User: The target is Allene oxide cyclase barrel-like domain-containing protein.

Target sequence: MQIAGVDLYINHPRVALGSPDWIPDDLDLDGKPATSSDTHVILRAQAQTVLIKVRLFRDHGEGVATDSSFTTVLDQTLYLADRRFAVGDVLGESRFVKYIGGPQRWHARISVDDPDGYAHAIDVVLRPES

Starting minibinder: VIEKLKKYQNPKVKFEEKNGFIIIKFFGISSEEAVELFNKLFKGYPQVEFEFSPPFTIEIPKEELEEFLKKQ

The predicted pose of the binder on its target:
């Protein structure tokens, strides 16, 4: 079930997802569409010309209907100490935070409309790890 | 609920309802003004926090928001 959406403008071609706290310094895309730590994901996304659309879903095992044309670029566990999920630019100019509840560990599947270029639309599916 | 929100619309802030979501579009309003408006309309709804450089859009589940407001 979709639990939030956000459209944001970014000045650098990266979107940050995950813990609302400090972003690790060593996350570098290095040509990849996504990279991550245990707490944060950085995605390659279109800067300046469009609003980036991010949809957040919570899945308790029943499945979630996301856009079937999107490609999964990351599929891993994130640690969310305060059970909040943040979406923002890497410069801290714009940020949206949703309280998601549940456990601290969440399986995140992240898919994008353009895995080979700069994403305009991002689907994030969070499934609790109990 | 959307009819009440539309009273507060102006060129800088728009409200829509779609697919069970309240959609708030911030065009030229500052983040501080937007937070003040949000708190005025939704009494500091605790499920979301934001700050931004406009433009910015948020989508919030209508049912969650309405349930919170009924308790106020």
């Amino acid at each position: 079930m979709q639990i939030a959406g956000v459209d944001l403008y970014i000045n650098h071609p990266r979107v940050a997802l995950g813990s609302p706290d400090w972003i690790p310094d060593d996350l570098d895309l290095d040509g990849k569409p996504a990279t991550s730590s245990d707490t944060h994901v950085i995605l390659r996304a279109q800067a300046q010309t469009v609003l980036i659309k991010v949809r957040l879903f919570r899945d308790h095992g029943e499945g979630v209907a996301t856009d079937s044309s999107f490609t999964t670029v990351l599929d891993q566990t994130l640690y969310l100490a305060d059970r909040r999920f943040a979406v923002g630019d890497v410069l801290g100019e714009s940020r949206f935070v949703k309280y998601i509840g549940g456990p601290q560990r969440w399986h995140a599947r992240i898919s994008v409309d353009d895995p080979d270029g700069y994403a305009h639309a991002i689907d994030v599916v969070l499934r609790p790890e109990s | 609920v959307i009819e009440k929100l539309k009273k507060y619309q102006n060129p800088k802030v728009k409200f829509e309802e779609k697919n069970g979501f309240i959609i708030i579009k911030f065009f030229g309003i500052s983040s501080e003004e937007a937070v003040e408006l949000f708190n005025k309309l939704f009494k500091g709804y605790p499920q979301v926090e934001f700050e931004f450089s406009p433009p910015f859009t948020i989508e919030i589940p209508k049912e969650e928001l309405e349930e919170f407001l009924k308790k106020q």

Model: All structures and outcomes here come from computation, and none from measured binding.

User: What do Gln47Gly, Ser53Asp and Pro55Asn do together in the binder's loops?

Model: The predicted effect is strongly negative against the starting design, our reference. Position 47 loses its backbone hydrogen bond to target Tyr99, and position 53 its bonds to target Glu93 and Ser94. Asn55 trades contact with target Leu51 for a bond to Ser94. No single edit can be blamed.

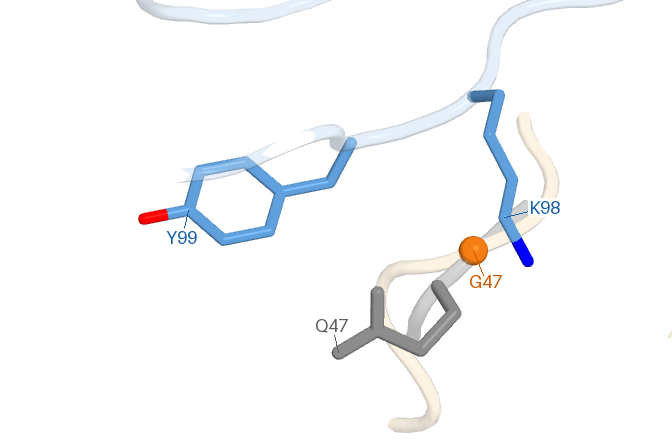
Gln47Gly beside target Lys98 and Tyr99, with the old side chain gray, the new one orange and target residues blue. Throughout, dashed lines are the polar contacts of just the one model drawn; only those that persist from model to model count as bonds in the text.

User: What about Phe21Asp, Phe50His and Thr57Ser, in strands 2, 3 and 4?

Model: This variant is predicted to be very harmful, and it has no reliable placement on the target. The original residues rest against target Gln2, Phe96 and Asp7, respectively. Losing nonpolar surface at all three sites may be responsible.

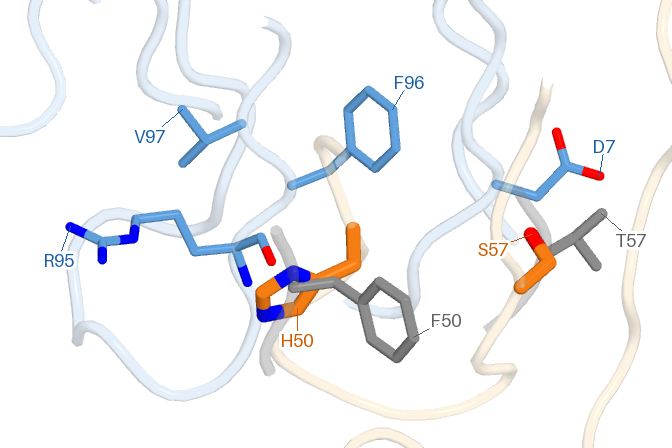
Thr57Ser and Phe50His, laid onto the reference pose, near target Asp7, Arg95, Phe96 and Val97.

User: And Leu37Val, in helix 2?

Model: The modelled interaction gets weaker. Neither residue touches the target consistently, yet binder Ser53 loses its backbone bond to target Glu93, and binder Phe56 leaves target Ser94. The effect seems indirect, perhaps through the binder's own packing.

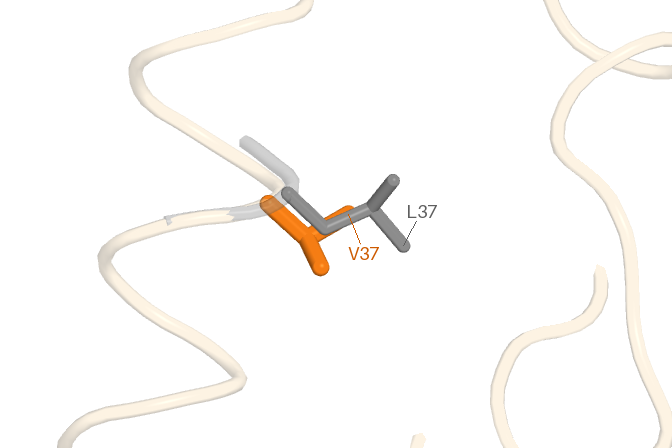
Leu37Val, with no target residue close enough to draw.

User: How does Thr57Tyr fare alone?

Model: The predicted effect is severely negative. Thr57 lies against target Asp7 and pairs with its backbone, whereas the tyrosine variant has no dependable pose. A large ring may fit poorly here, and threonine's branch near the backbone generally favors strands.

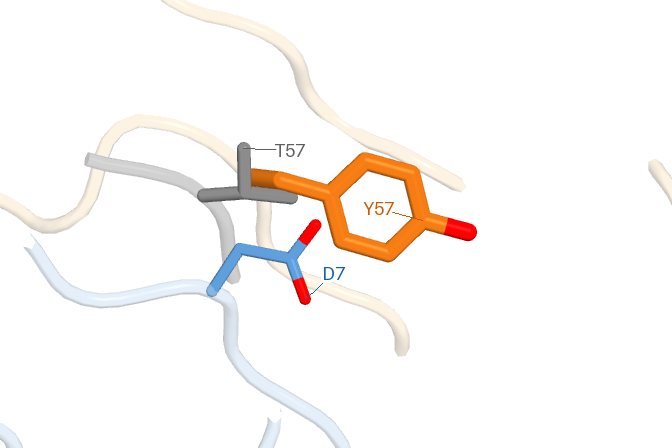
Thr57Tyr beside target Asp7.

User: What does Phe56Trp do in strand 4?

Model: It is predicted to be harmful. Phe56 nestles against target Val6, Leu8 and Ser94. Tryptophan instead meets target Tyr9 and Leu51, with a backbone bond to Asp7, suggesting that it is too large for the original site.

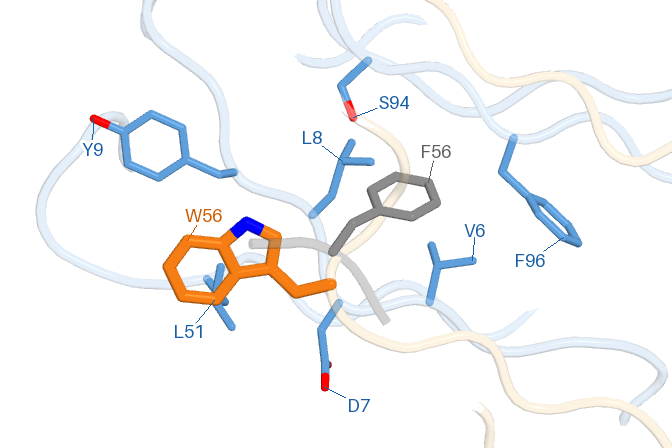
Phe56Trp among target Val6, Asp7, Leu8, Tyr9, Leu51, Ser94 and Phe96.

User: And Ile58Ala, along the same strand?

Model: The modelled interaction gets much weaker, and the binder's position becomes uncertain. Ile58 presses against target Phe96, and alanine is probably too short to cover that hydrophobic ring.

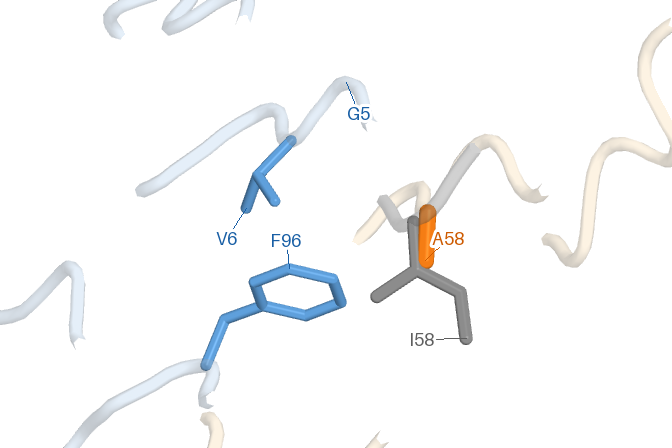
Ile58Ala near target Gly5, Val6 and Phe96.

User: What happens with Phe21Leu, Gln47Pro and Thr57Val?

Model: Their predicted effect is negative. Leu21 and Val57 preserve the contacts with target Gln2 and Asp7. Pro47 loses the backbone bond to target Tyr99, and binder Phe50 leaves target Phe96. Proline, lacking an amide hydrogen, is a plausible cause but is not isolated.

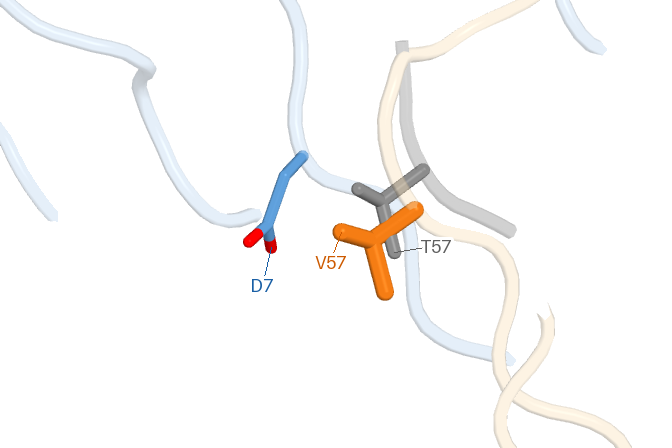
Thr57Val beside target Asp7.

User: What about Tyr45Lys, Glu49Ile and Phe56Met?

Model: Together they are predicted to be highly harmful, leaving no trustworthy pose. Loop residue Tyr45 only grazes target Lys98, but Glu49 in strand 3 forms a salt bridge with target Arg84, and Phe56 fills a largely hydrophobic site. Changing either could matter.

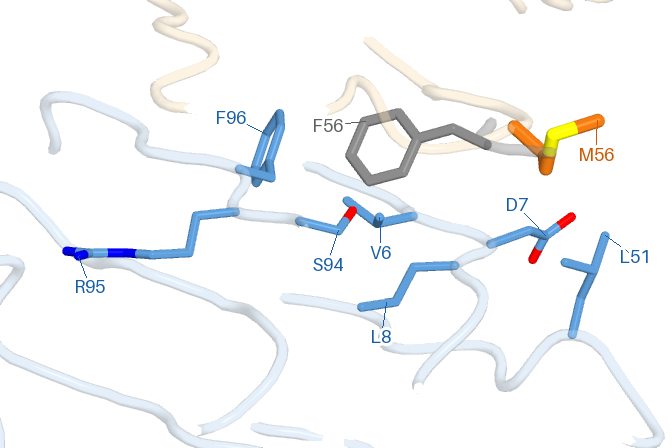
Phe56Met among target Val6, Asp7, Leu8, Leu51, Ser94, Arg95 and Phe96.

User: And Glu49Tyr alone?

Model: The modelled interaction becomes far weaker. Tyrosine keeps the backbone bond to target Val97, lies against Val97 and Arg84, and hydrogen bonds to that arginine. The salt bridge is gone, so lost charge or added bulk may outweigh these contacts.

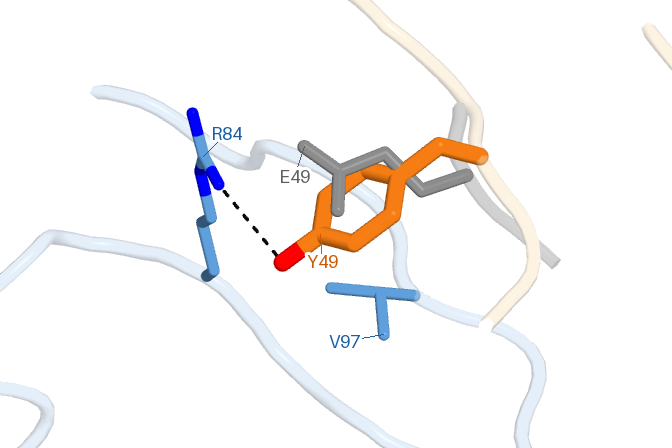
Glu49Tyr beside target Arg84 and Val97.

User: What does Gln47Gly do by itself?

Model: The predicted effect is positive, and this variant becomes the reference. Glycine gives up side-chain contact with target Tyr99 but keeps the backbone bond, while binder Phe56 gains contact with target Phe96. A more flexible loop may let the strands settle. The first variant's loss therefore probably involves its other edits.

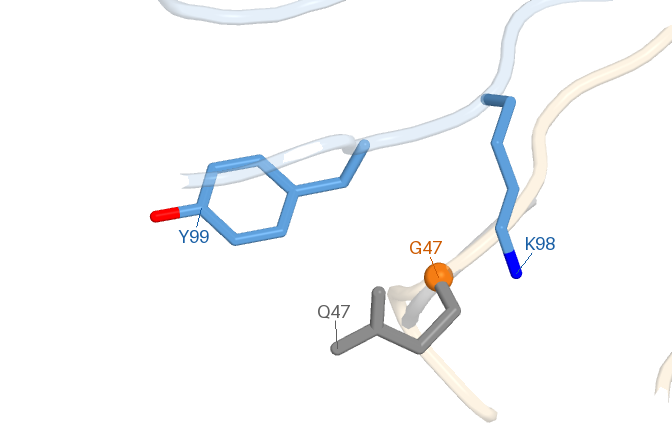
Gln47Gly beside target Lys98 and Tyr99.

User: With Gly47 in place, what about Glu49Asp?

Model: It is predicted to be harmless, with no gain, so Glu49 stays. Aspartate keeps the backbone bond to target Val97 but loses the salt bridge to Arg84. That bridge thus looks dispensable, and tyrosine's problem may be its bulk or the absence of negative charge nearby.

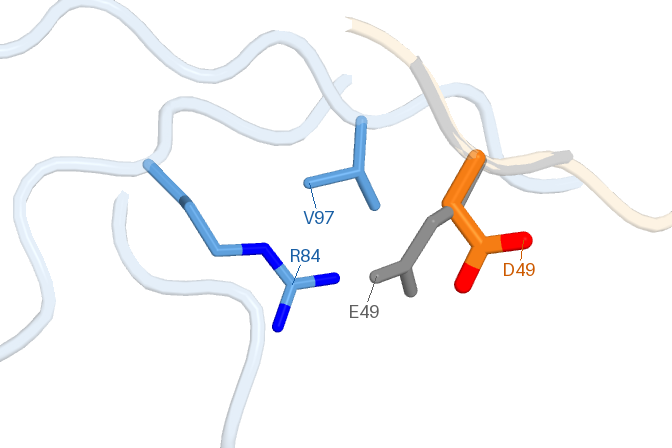
Glu49Asp beside target Arg84 and Val97.

User: How about Glu51Gln, Thr57Ile and Phe68Val?

Model: The modelled interaction is essentially unchanged, and the reference stays. Gln51 in strand 3 keeps the backbone bond to target Arg95 and adds a bond to the backbone of Gly92. Ile57, branched like threonine, holds on to target Asp7. Position 68, in helix 3, has no lasting target contact either way.

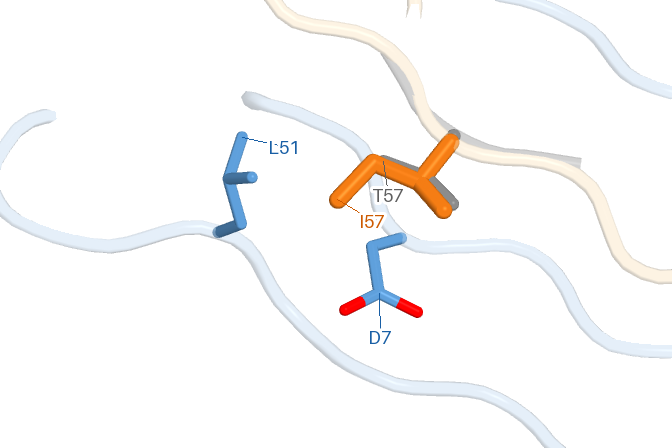
Thr57Ile near target Asp7 and Leu51.

User: And Phe21Met, Phe56Glu and Ile58Val?

Model: The predicted effect is strongly negative. Met21 still meets target Gln2, but Glu56 abandons target Val6, Leu8, Ser94 and Phe96 for Tyr9 and Leu51. Val58 only brushes target Gly5 and Phe96. Poorer coverage of the hydrophobic patch is a likely cause, though the edits cannot be separated.

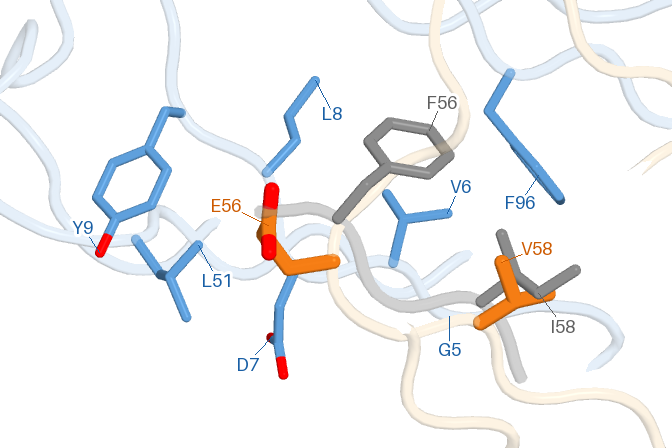
Phe56Glu and Ile58Val near target Gly5, Val6, Asp7, Leu8, Tyr9, Leu51 and Phe96.

User: What comes of Phe50Tyr, Glu51His and Thr57Lys?

Model: The modelled interaction weakens sharply. Tyr50 loses contact with target Phe96, and His51 lacks the backbone bond to target Arg95. Lys57 gains a salt bridge with target Asp7 but sits near the like charge of target Lys53. The new bridge apparently cannot offset a loosened strand 3.

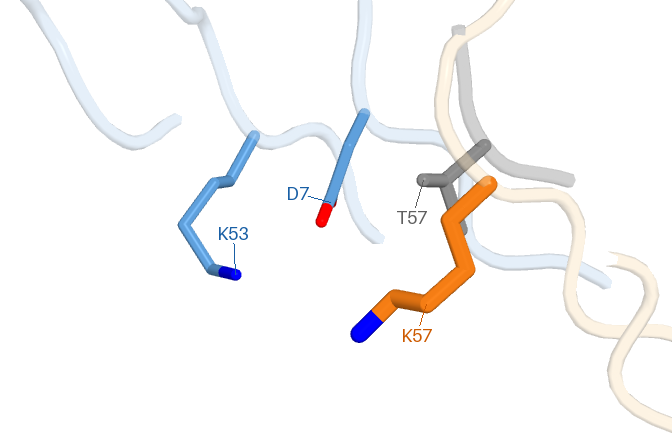
Thr57Lys near target Asp7 and Lys53.

User: What about Ile2Val, in helix 1?

Model: The predicted effect is neutral, and the edit is not kept. Neither residue makes steady contact with the target.

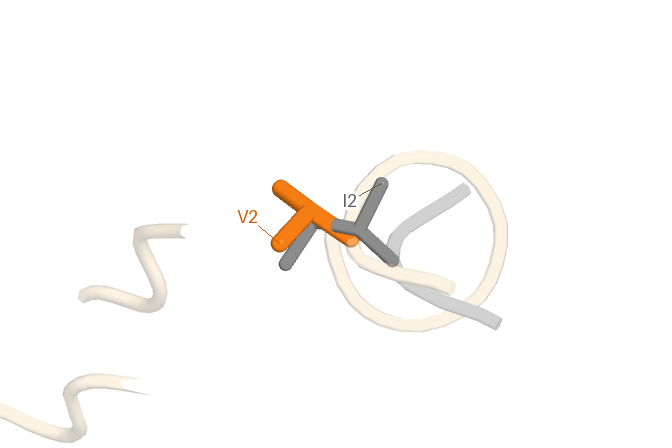
Ile2Val, with no target residue near enough to show.

User: And Phe56Ala?

Model: It is predicted to be very harmful. Alanine loses the ring's contacts with target Val6, Leu8, Ser94 and Phe96, and merely skims Asp7. Binder Ser53 and Pro55 also lose their target contacts, suggesting that the ring anchors the adjoining loop.

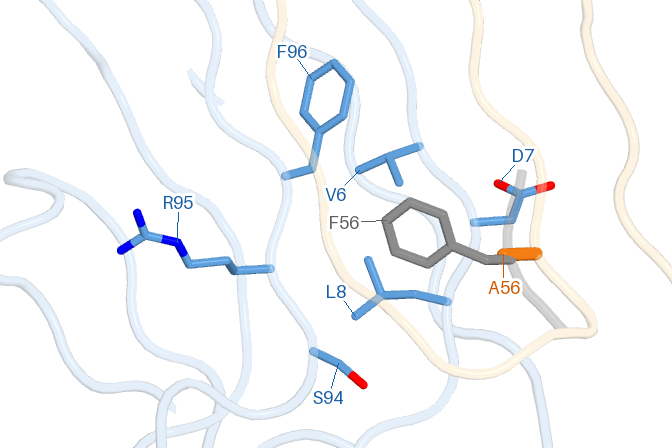
Phe56Ala among target Val6, Asp7, Leu8, Ser94, Arg95 and Phe96.

User: What do Glu51Phe, Ser53Thr and Glu59Ser do?

Model: The modelled interaction gets stronger, making this the new reference. Phe51 keeps the backbone bond to target Arg95 and spreads across Gly92, Glu93, Ser94 and Arg95. Thr53 preserves the bonds to target Glu93 and Ser94. In strand 4, Ser59 still pairs with target Gly5. It loses glutamate's hydrogen bond to target Gln2 and salt bridge to target Lys53, but also the like-charge approach to Asp7. Broader contact and less repulsion could both contribute, though neither is isolated.

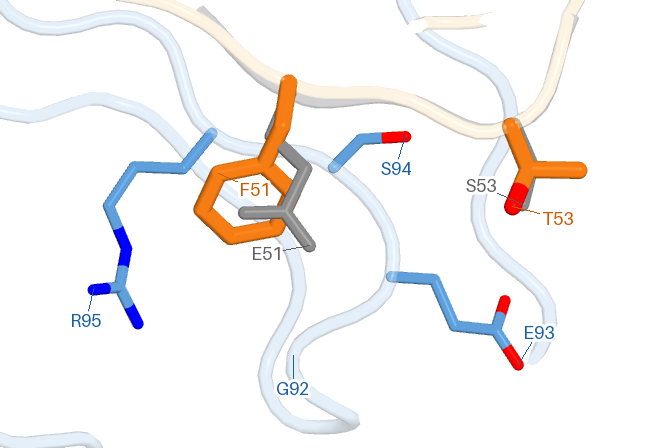
Glu51Phe and Ser53Thr beside target Gly92, Glu93, Ser94 and Arg95.

User: Which design is best overall?

Model: The one carrying Gln47Gly, Glu51Phe, Ser53Thr and Glu59Ser. Its modelled interaction is far stronger than the starting design's, and its interface is predicted with confidence.

Final sequence: VIEKLKKYQNPKVKFEEKNGFIIIKFFGISSEEAVELFNKLFKGYPGVEFFFTPPFTISIPKEELEEFLKKQ

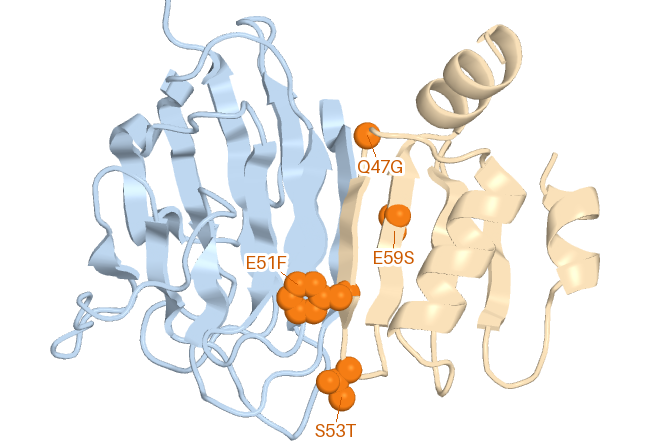
The final complex, with the target pale blue, the binder pale orange and side chains that differ from the start as orange spheres.

User: What does this target want from a binder?

Model: The predictions favor backbone pairing along two target strands. Binder positions 47, 49, 51 and 53 bond to target Tyr99, Val97, Arg95 and Glu93, while 57 and 59 bond to target Asp7 and Gly5.

They also favor hydrophobic cover for target Val6, Leu8 and Phe96. Binder Phe56 and Ile58 have the clearest support, with Val48 and Phe50 also lying against Phe96. Elsewhere in the binder, they favor glycine at 47, an acidic residue at 49, and a compact, branched side chain at 57. Phe51, Thr53 and Ser59 are supported only as a set.

The predictions argue against shrinking 56 or 58, enlarging 56 to tryptophan, placing tyrosine at 49 or 57, and trimming Leu37, even though it has no steady target contact.